# Editing a nanobody against an Apibacter DUF4476 protein

Target, a DUF4476 domain-containing protein from Apibacter: MKEKYLLIILLMFTIYNAQETENKTYVDSSNTNNSYRKERLKNSIPSYNLSKIEKLIAKSMSMNSFEETKNTDNINFHLSEKDFNKLTIKEKFTYTMIYPEIIPSNVNTDSTIIHEENKIFGMLPSSNNYPKWSVRQKKFLNQYRKNIQEFIQESSSKNQYMGLNFKKALLEINAIESIPFLINFYNSTDKNDKDLLTVLMLLVKNGKYYPFIRSNVYRQLYNDNENIQEFYIDYSDKNEEYILKTAHNFYLQSPKIK

Starting binder, a 124-residue nanobody: EVQLVESGGGVVQPGGSLRLSCAASGFTFSDYNMYWYRQAAGIERELIASILTDGTTSYVDSVKGRFTISRDNSENTMYLQMNSLRAEDTGLYYCTAIPALRGLSSDYPGYIYWGQGTLVTVSS

Predicted starting complex, target first:
Amino acid sequence: MKEKYLLIILLMFTIYNAQETENKTYVDSSNTNNSYRKERLKNSIPSYNLSKIEKLIAKSMSMNSFEETKNTDNINFHLSEKDFNKLTIKEKFTYTMIYPEIIPSNVNTDSTIIHEENKIFGMLPSSNNYPKWSVRQKKFLNQYRKNIQEFIQESSSKNQYMGLNFKKALLEINAIESIPFLINFYNSTDKNDKDLLTVLMLLVKNGKYYPFIRSNVYRQLYNDNENIQEFYIDYSDKNEEYILKTAHNFYLQSPKIK
Amino acid sequence: EVQLVESGGGVVQPGGSLRLSCAASGFTFSDYNMYWYRQAAGIERELIASILTDGTTSYVDSVKGRFTISRDNSENTMYLQMNSLRAEDTGLYYCTAIPALRGLSSDYPGYIYWGQGTLVTVSS
Repeated sequence: MKEKYLLIILLMFTIYNAQETENKTYVDSSNTNNSYRKERLKNSIPSYNLSKIEKLIAKSMSMNSFEETKNTDNINFHLSEKDFNKLTIKEKFTYTMIYPEIIPSNVNTDSTIIHEENKIFGMLPSSNNYPKWSVRQKKFLNQYRKNIQEFIQESSSKNQYMGLNFKKALLEINAIESIPFLINFYNSTDKNDKDLLTVLMLLVKNGKYYPFIRSNVYRQLYNDNENIQEFYIDYSDKNEEYILKTAHNFYLQSPKIK
Repeated sequence: EVQLVESGGGVVQPGGSLRLSCAASGFTFSDYNMYWYRQAAGIERELIASILTDGTTSYVDSVKGRFTISRDNSENTMYLQMNSLRAEDTGLYYCTAIPALRGLSSDYPGYIYWGQGTLVTVSS
């Protein structure tokens, strides 16, 4: 083997070994070109007043508004309290979905997951590097949880896609009422987005549905909080049907909160 | 794989000029608002200039009229033209990329990216 290729291989191996001590699966990410991972991370963009909200955010990201917002994080720009409170419910929804106000400043590597497209994970993607909702944004989502579900369902149906931000919002507000929509949406969109199954399982888990908590699926996904982001079950007709049936049965027995 | 590489720093006398560049790779440059920060020894980084995706620029009062931020999306590069330099402008200059609004591109979730900095020294 040529000395140049050996050096390149050694450099790549050194990089992979450093990542391997922290991120074991990094080496084999090229098998699937990360396309499914990118789809799992993709957000939905609501159309409600989008142009207005984009302009307001852009203004808040200029230095001219820095002093008025009392920005305590000199790299995270956001609307002033006054401007946020003036937004309508639909406008706050659009703002919250496209602009989580807390952006972490630390750089961490994401793990590469081998054959990710063949797996149903117990958790949605999460990382210290991802933007997070602020206290006021979470409060808004929970205060208007009925409207949030309606907006998510309308936007997802129009686009035939439910992004990660929408999935996280349904979990934030414990959207049990959306279970029938989620089942129908999963089936109607070619069953390609396995994170819809993950949302269903997390809603059932959060509801403490005893038949699910005792299941082998639950044990595989949620028995250990350490490395919970890595736990999965294989995608199969059996596992898919179990999740859909379990979520449906949980919904039928649940008190409907309006 | 994502890189922001600053260049153009150096030693200059008071009243002189420098032009900093920030070359970006590994992400969709046109989707990002771009910022210059500087850090003097023993002090926290301060934001000094911004240029948004629509070309809108802003500056801190201490550099207004002396510094000009610009961007060239076709070259994936941001610039800082620094004129009438003063001793207080001495420091390490960082470029920063902050996602503007969306994560529909291959770059989502859209991290905040930092360069390693380029040193500017203004001394007599």

The site combined helical target residues, including L41, I57 and M61, with loop residues such as M63, I75, F77, I103 and Y130. The nanobody met this largely hydrophobic surface through CDR3, helped by CDR1, CDR2 and the framework. Numbering is sequential along each chain and follows no antibody scheme. All structures and binding effects here came from computation, not experiment.

## 1. I112→K

Binder I112, in CDR3, rested against target I75 and I103. With I112→K in place, the target was predicted to be engaged worse than by the starting nanobody, which remained the working design. The lysine could not be placed reliably, so a penalty for putting charge between hydrophobic residues was only a guess.

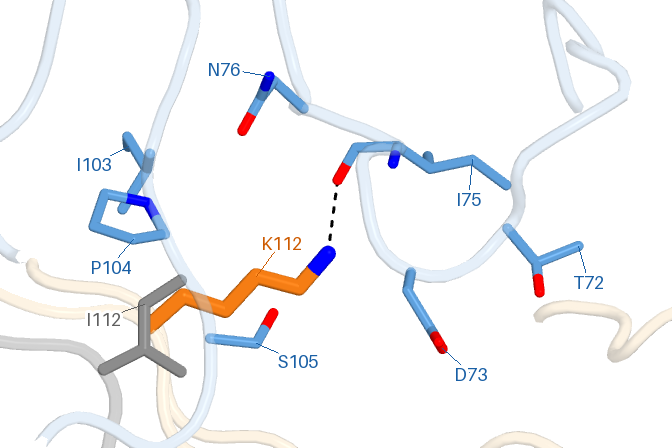
Binder I112→K near target I75, N76 and I103, with the old side chain gray, the new one orange and target residues blue. Here and below, any dashes link polar atoms that lie close in one sampled model; the discussion ignores those that don't recur across predictions.

## 2. Y108→S

Binder Y108, in CDR3, lay against target L41 and K42. The short version for Y108→S: likely no change in binding. Serine made no lasting contact, which suggested that the ring had contributed little at this stage. The working design kept tyrosine.

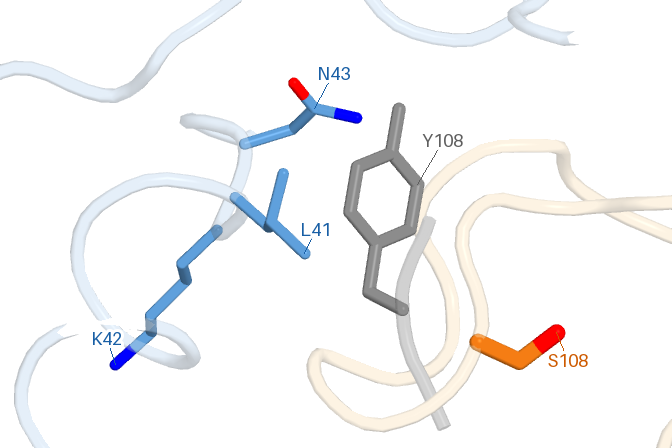
Binder Y108→S beside target L41, K42 and N43.

## 3. P109→I

Binder P109, in CDR3, touched target Y130. Binding was modelled for the P109→I variant, and the result was a loss relative to the working design, so proline stayed. No dependable geometry emerged, but proline's ring may have held a useful bend in the loop.

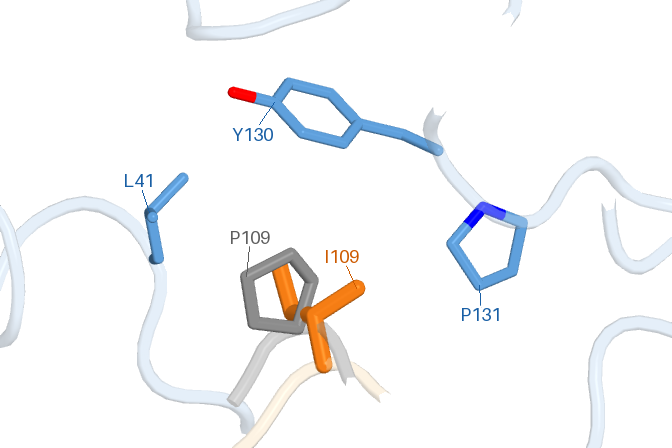
Binder P109→I with target L41, Y130 and P131.

## 4. I112→L

This edit replaced the binder isoleucine touching target I75 and I103 with its isomer. In simulations of the complex, the I112→L variant was predicted to bind less favorably than the working design and was dropped. Its placement was uncertain. Since leucine is similarly hydrophobic, isoleucine's branching next to the backbone may have mattered.

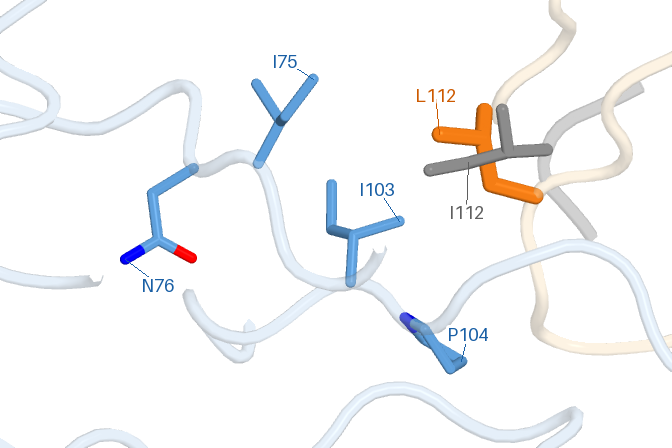
Binder I112→L among target I75, N76, I103 and P104.

## 5. R102→P

Binder R102, in CDR3, had no persistent contact with the target. The predicted effect of R102→P on binding was strongly positive, and this variant became the working design.

Proline settled against target Y99 and I103. Elsewhere, the backbone of binder G103 gained a hydrogen bond to target N43, while binder Y111 gained contact with target P104 and a hydrogen bond to the backbone of target N129. Proline restricts backbone motion, so it plausibly organized the loop while supplying a compact nonpolar surface.

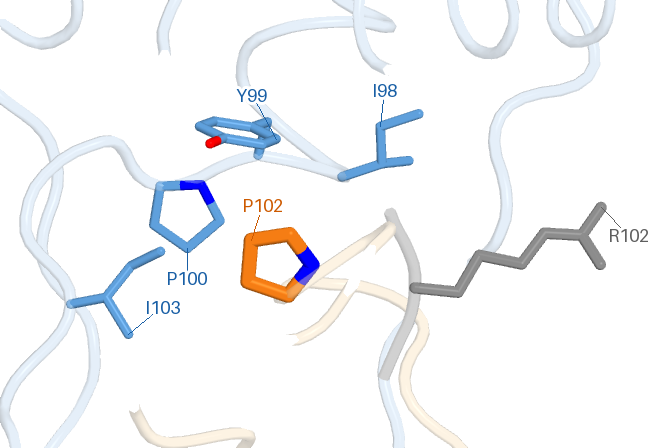
Binder R102→P near target Y99, P100 and I103, with the old binder superposed on the new pose.

## 6. P109→Y

Binder P109 now touched both Y130 and P131 of the target. With P109→Y in place, modelled engagement was far worse than with the working design, and the edit was discarded. Tyrosine reached target L41, D110 and Y130 but left P131. As isoleucine had also fared poorly, proline's compact shape or rigidity probably counted for more than extra reach.

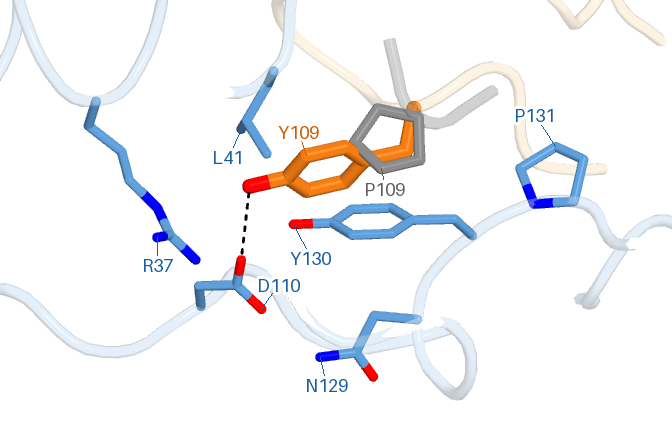
Binder P109→Y with target L41, D110, Y130 and P131.

## 7. P99→Y

Binder P99, early in CDR3, only grazed target M61. The short version for P99→Y: much worse predicted binding than the working design, which stood. There was no trustworthy pose to explain the loss, though this proline may have supported the loop's shape.

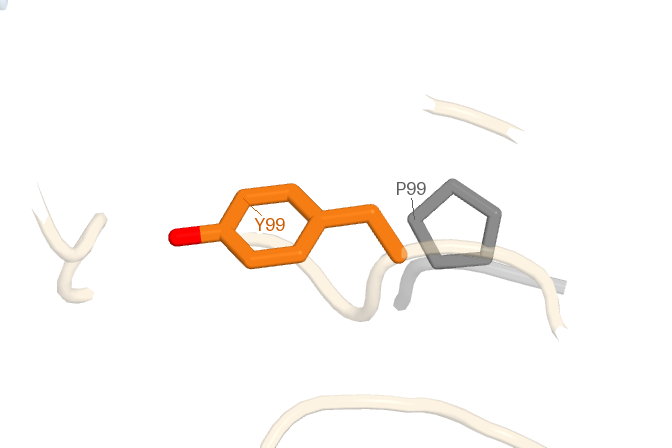
Binder P99→Y, with no target residue near enough to draw.

## 8. I112→K

Lysine was tried again, now alongside binder P102. Here binder I112 contacted target I75 and I103, and its backbone hydrogen-bonded to the backbones of target P104 and N106. When binding was computed for I112→K, the result was a loss relative to the working design, so isoleucine stayed.

Lysine preserved the backbone bonds and the contact with target I103, and it hydrogen-bonded to target N76 and the I75 backbone. Binder P102 also picked up target P100. These additions apparently did not repay the lost packing on I75 and the cost of drawing a charge out of water.

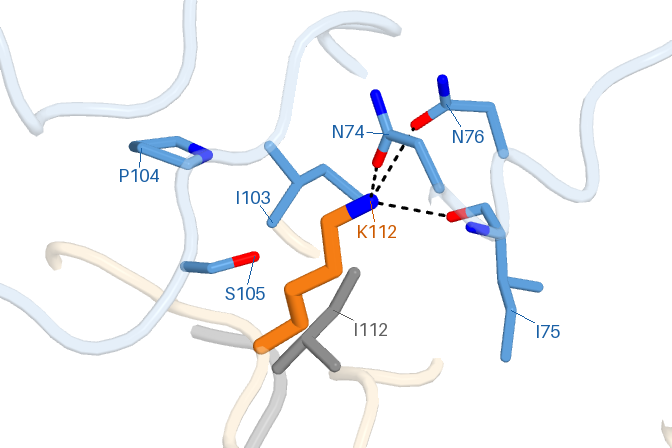
Binder I112→K beside target I75, N76, I103 and P104.

## 9. P102→F

Binder P102 sat against target Y99 and I103. In simulations, the P102→F variant was computed to bind far less favorably than the working design and was set aside. Its geometry was unresolved, leaving excess bulk and lost rigidity as possible causes.

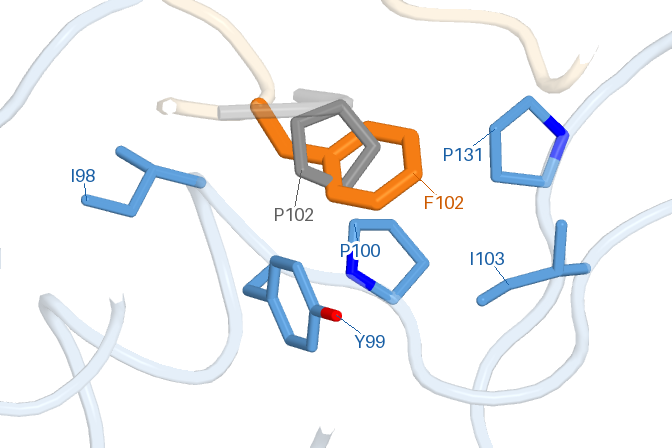
Binder P102→F near target Y99, P100 and I103.

## 10. P102→Y

Tyrosine next replaced the same binder proline beside target Y99 and I103. The computed effect of P102→Y on binding was strongly negative, and the working design was unchanged.

Tyrosine touched target Y99, P100 and P131, but the binder shifted. Binder G103 lost its backbone hydrogen bonds to target N43 and I98, and binder L104 lost contact with target I98. Both aromatic edits suggested that a large ring could not stand in for proline in seating this stretch of CDR3.

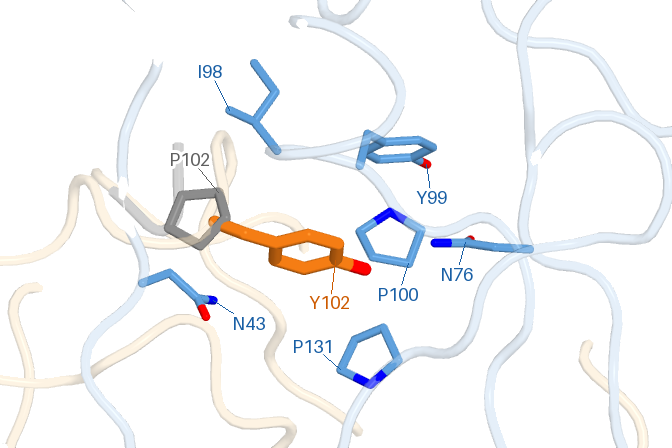
Binder P102→Y near target Y99, P100 and P131, with the old binder superposed on the new pose.

## 11. I112→G

This edit removed the binder side chain that met target I75 and I103. With I112→G in place, the target was predicted to be engaged far worse than by the working design, which was retained.

The backbone bonds to target P104 and N106 survived, but the side-chain packing vanished and binder Y111 lost target P104. New contacts from binder L52 to target S62 and binder T96 to target I75 did not compensate. Glycine probably left a gap and loosened the loop.

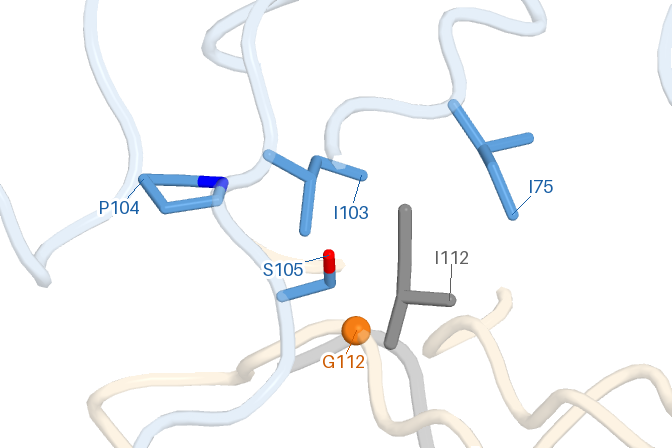
Binder I112→G with target I75, I103, P104 and S105.

## 12. Y113→N

Binder Y113, at the end of CDR3, leaned on target N106. Binding was modelled for Y113→N, and the result was a loss relative to the working design, so tyrosine stayed.

Asparagine only brushed target I75, and the pose moved. Binder S106 and D107 gained interactions with target L41, and binder Y111 with target I75. However, binder L104, Y108 and P109 lost target I98, L41 and Y130, respectively. The aromatic ring may have helped align CDR3 across the site.

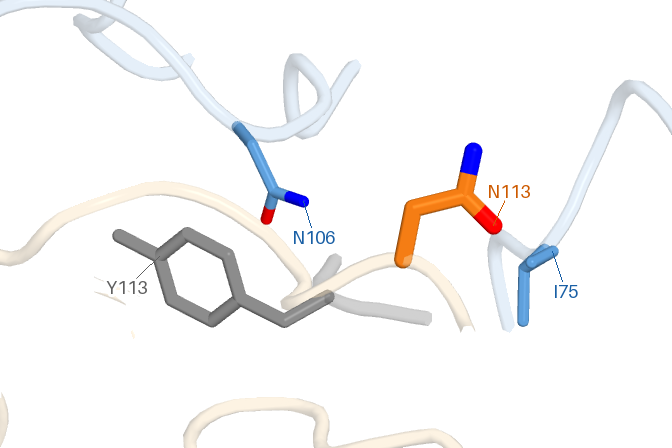
Binder Y113→N near target I75 and N106, with the old binder superposed on the new pose.

## 13. G103→A

Binder G103, in CDR3, hydrogen-bonded through its backbone to target N43 and the backbone of target I98. In simulations, the G103→A variant was predicted to bind more favorably than the working design and replaced it.

Alanine kept those bonds and added packing against target N43, I98 and P100. Binder L52, P99 and P102 gained contacts with target A58, I103 and P100, respectively, although binder L47 lost target F77. The methyl group likely filled a small space without disturbing the backbone pairing.

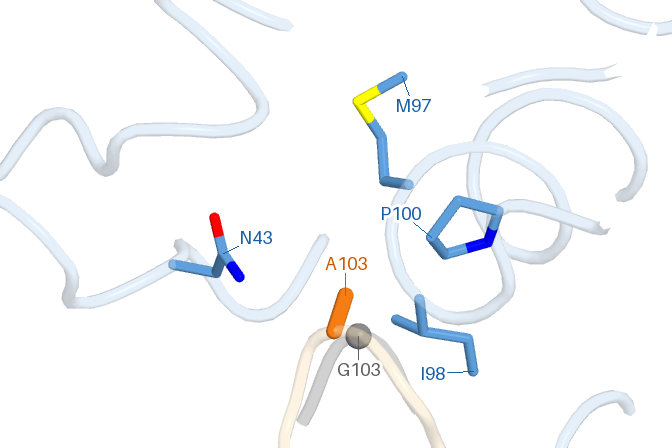
Binder G103→A among target N43, M97, I98 and P100.

## 14. L52→A

Binder L52, in CDR2, lay against target helix residues A58 and M61. The predicted effect of L52→A on binding was negative, so the working design kept leucine. The binder adopted a different pose, with alanine touching target F77. The shorter side chain probably could not brace CDR2 against the helix.

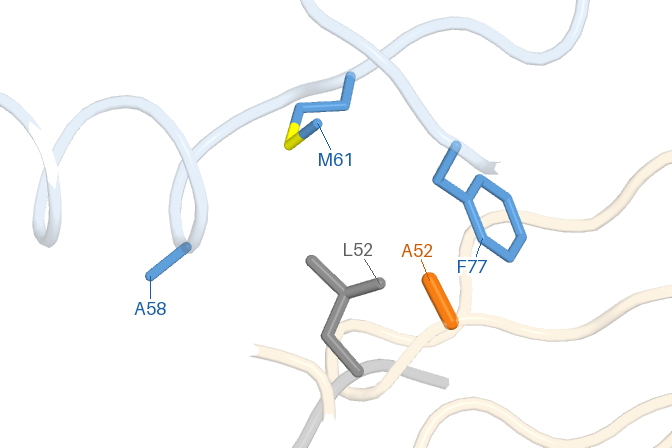
Binder L52→A with target A58, M61 and F77.

## The final design and what the target favors

The best design carried R102→P + G103→A. It was predicted to bind far better than the start, and its interface was modelled with confidence.

Final sequence: EVQLVESGGGVVQPGGSLRLSCAASGFTFSDYNMYWYRQAAGIERELIASILTDGTTSYVDSVKGRFTISRDNSENTMYLQMNSLRAEDTGLYYCTAIPALPALSSDYPGYIYWGQGTLVTVSS

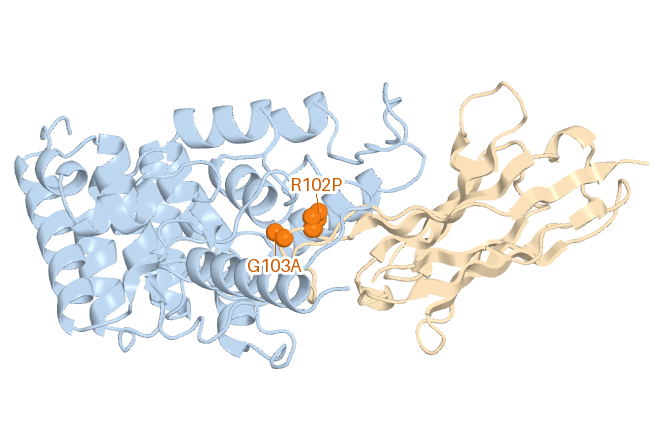
The final complex, with the target pale blue, the binder pale orange and the side chains from R102→P + G103→A as orange spheres.

The predictions favored a compact, largely nonpolar CDR3 paired with the target's backbone. They preferred proline at binder position 102, against target Y99, P100 and I103, and alanine at 103, against target N43, I98 and P100. Binder I112 combined packing on target I75 and I103 with backbone hydrogen bonds, while binder P109 suited target Y130 and P131. Outside CDR3, binder N33, Y35 and L52 gathered around target M61, with leucine preferred over alanine at 52.

The predictions argued against aromatic replacements for the binder prolines at 99, 102 and 109, against isoleucine at 109, against lysine, leucine or glycine at 112, and against trading Y113 for asparagine. Serine at 108 was tolerated, though tested only on the starting design. Overall, they favored small additions of close packing that left the loop's existing contacts and backbone bonds in place.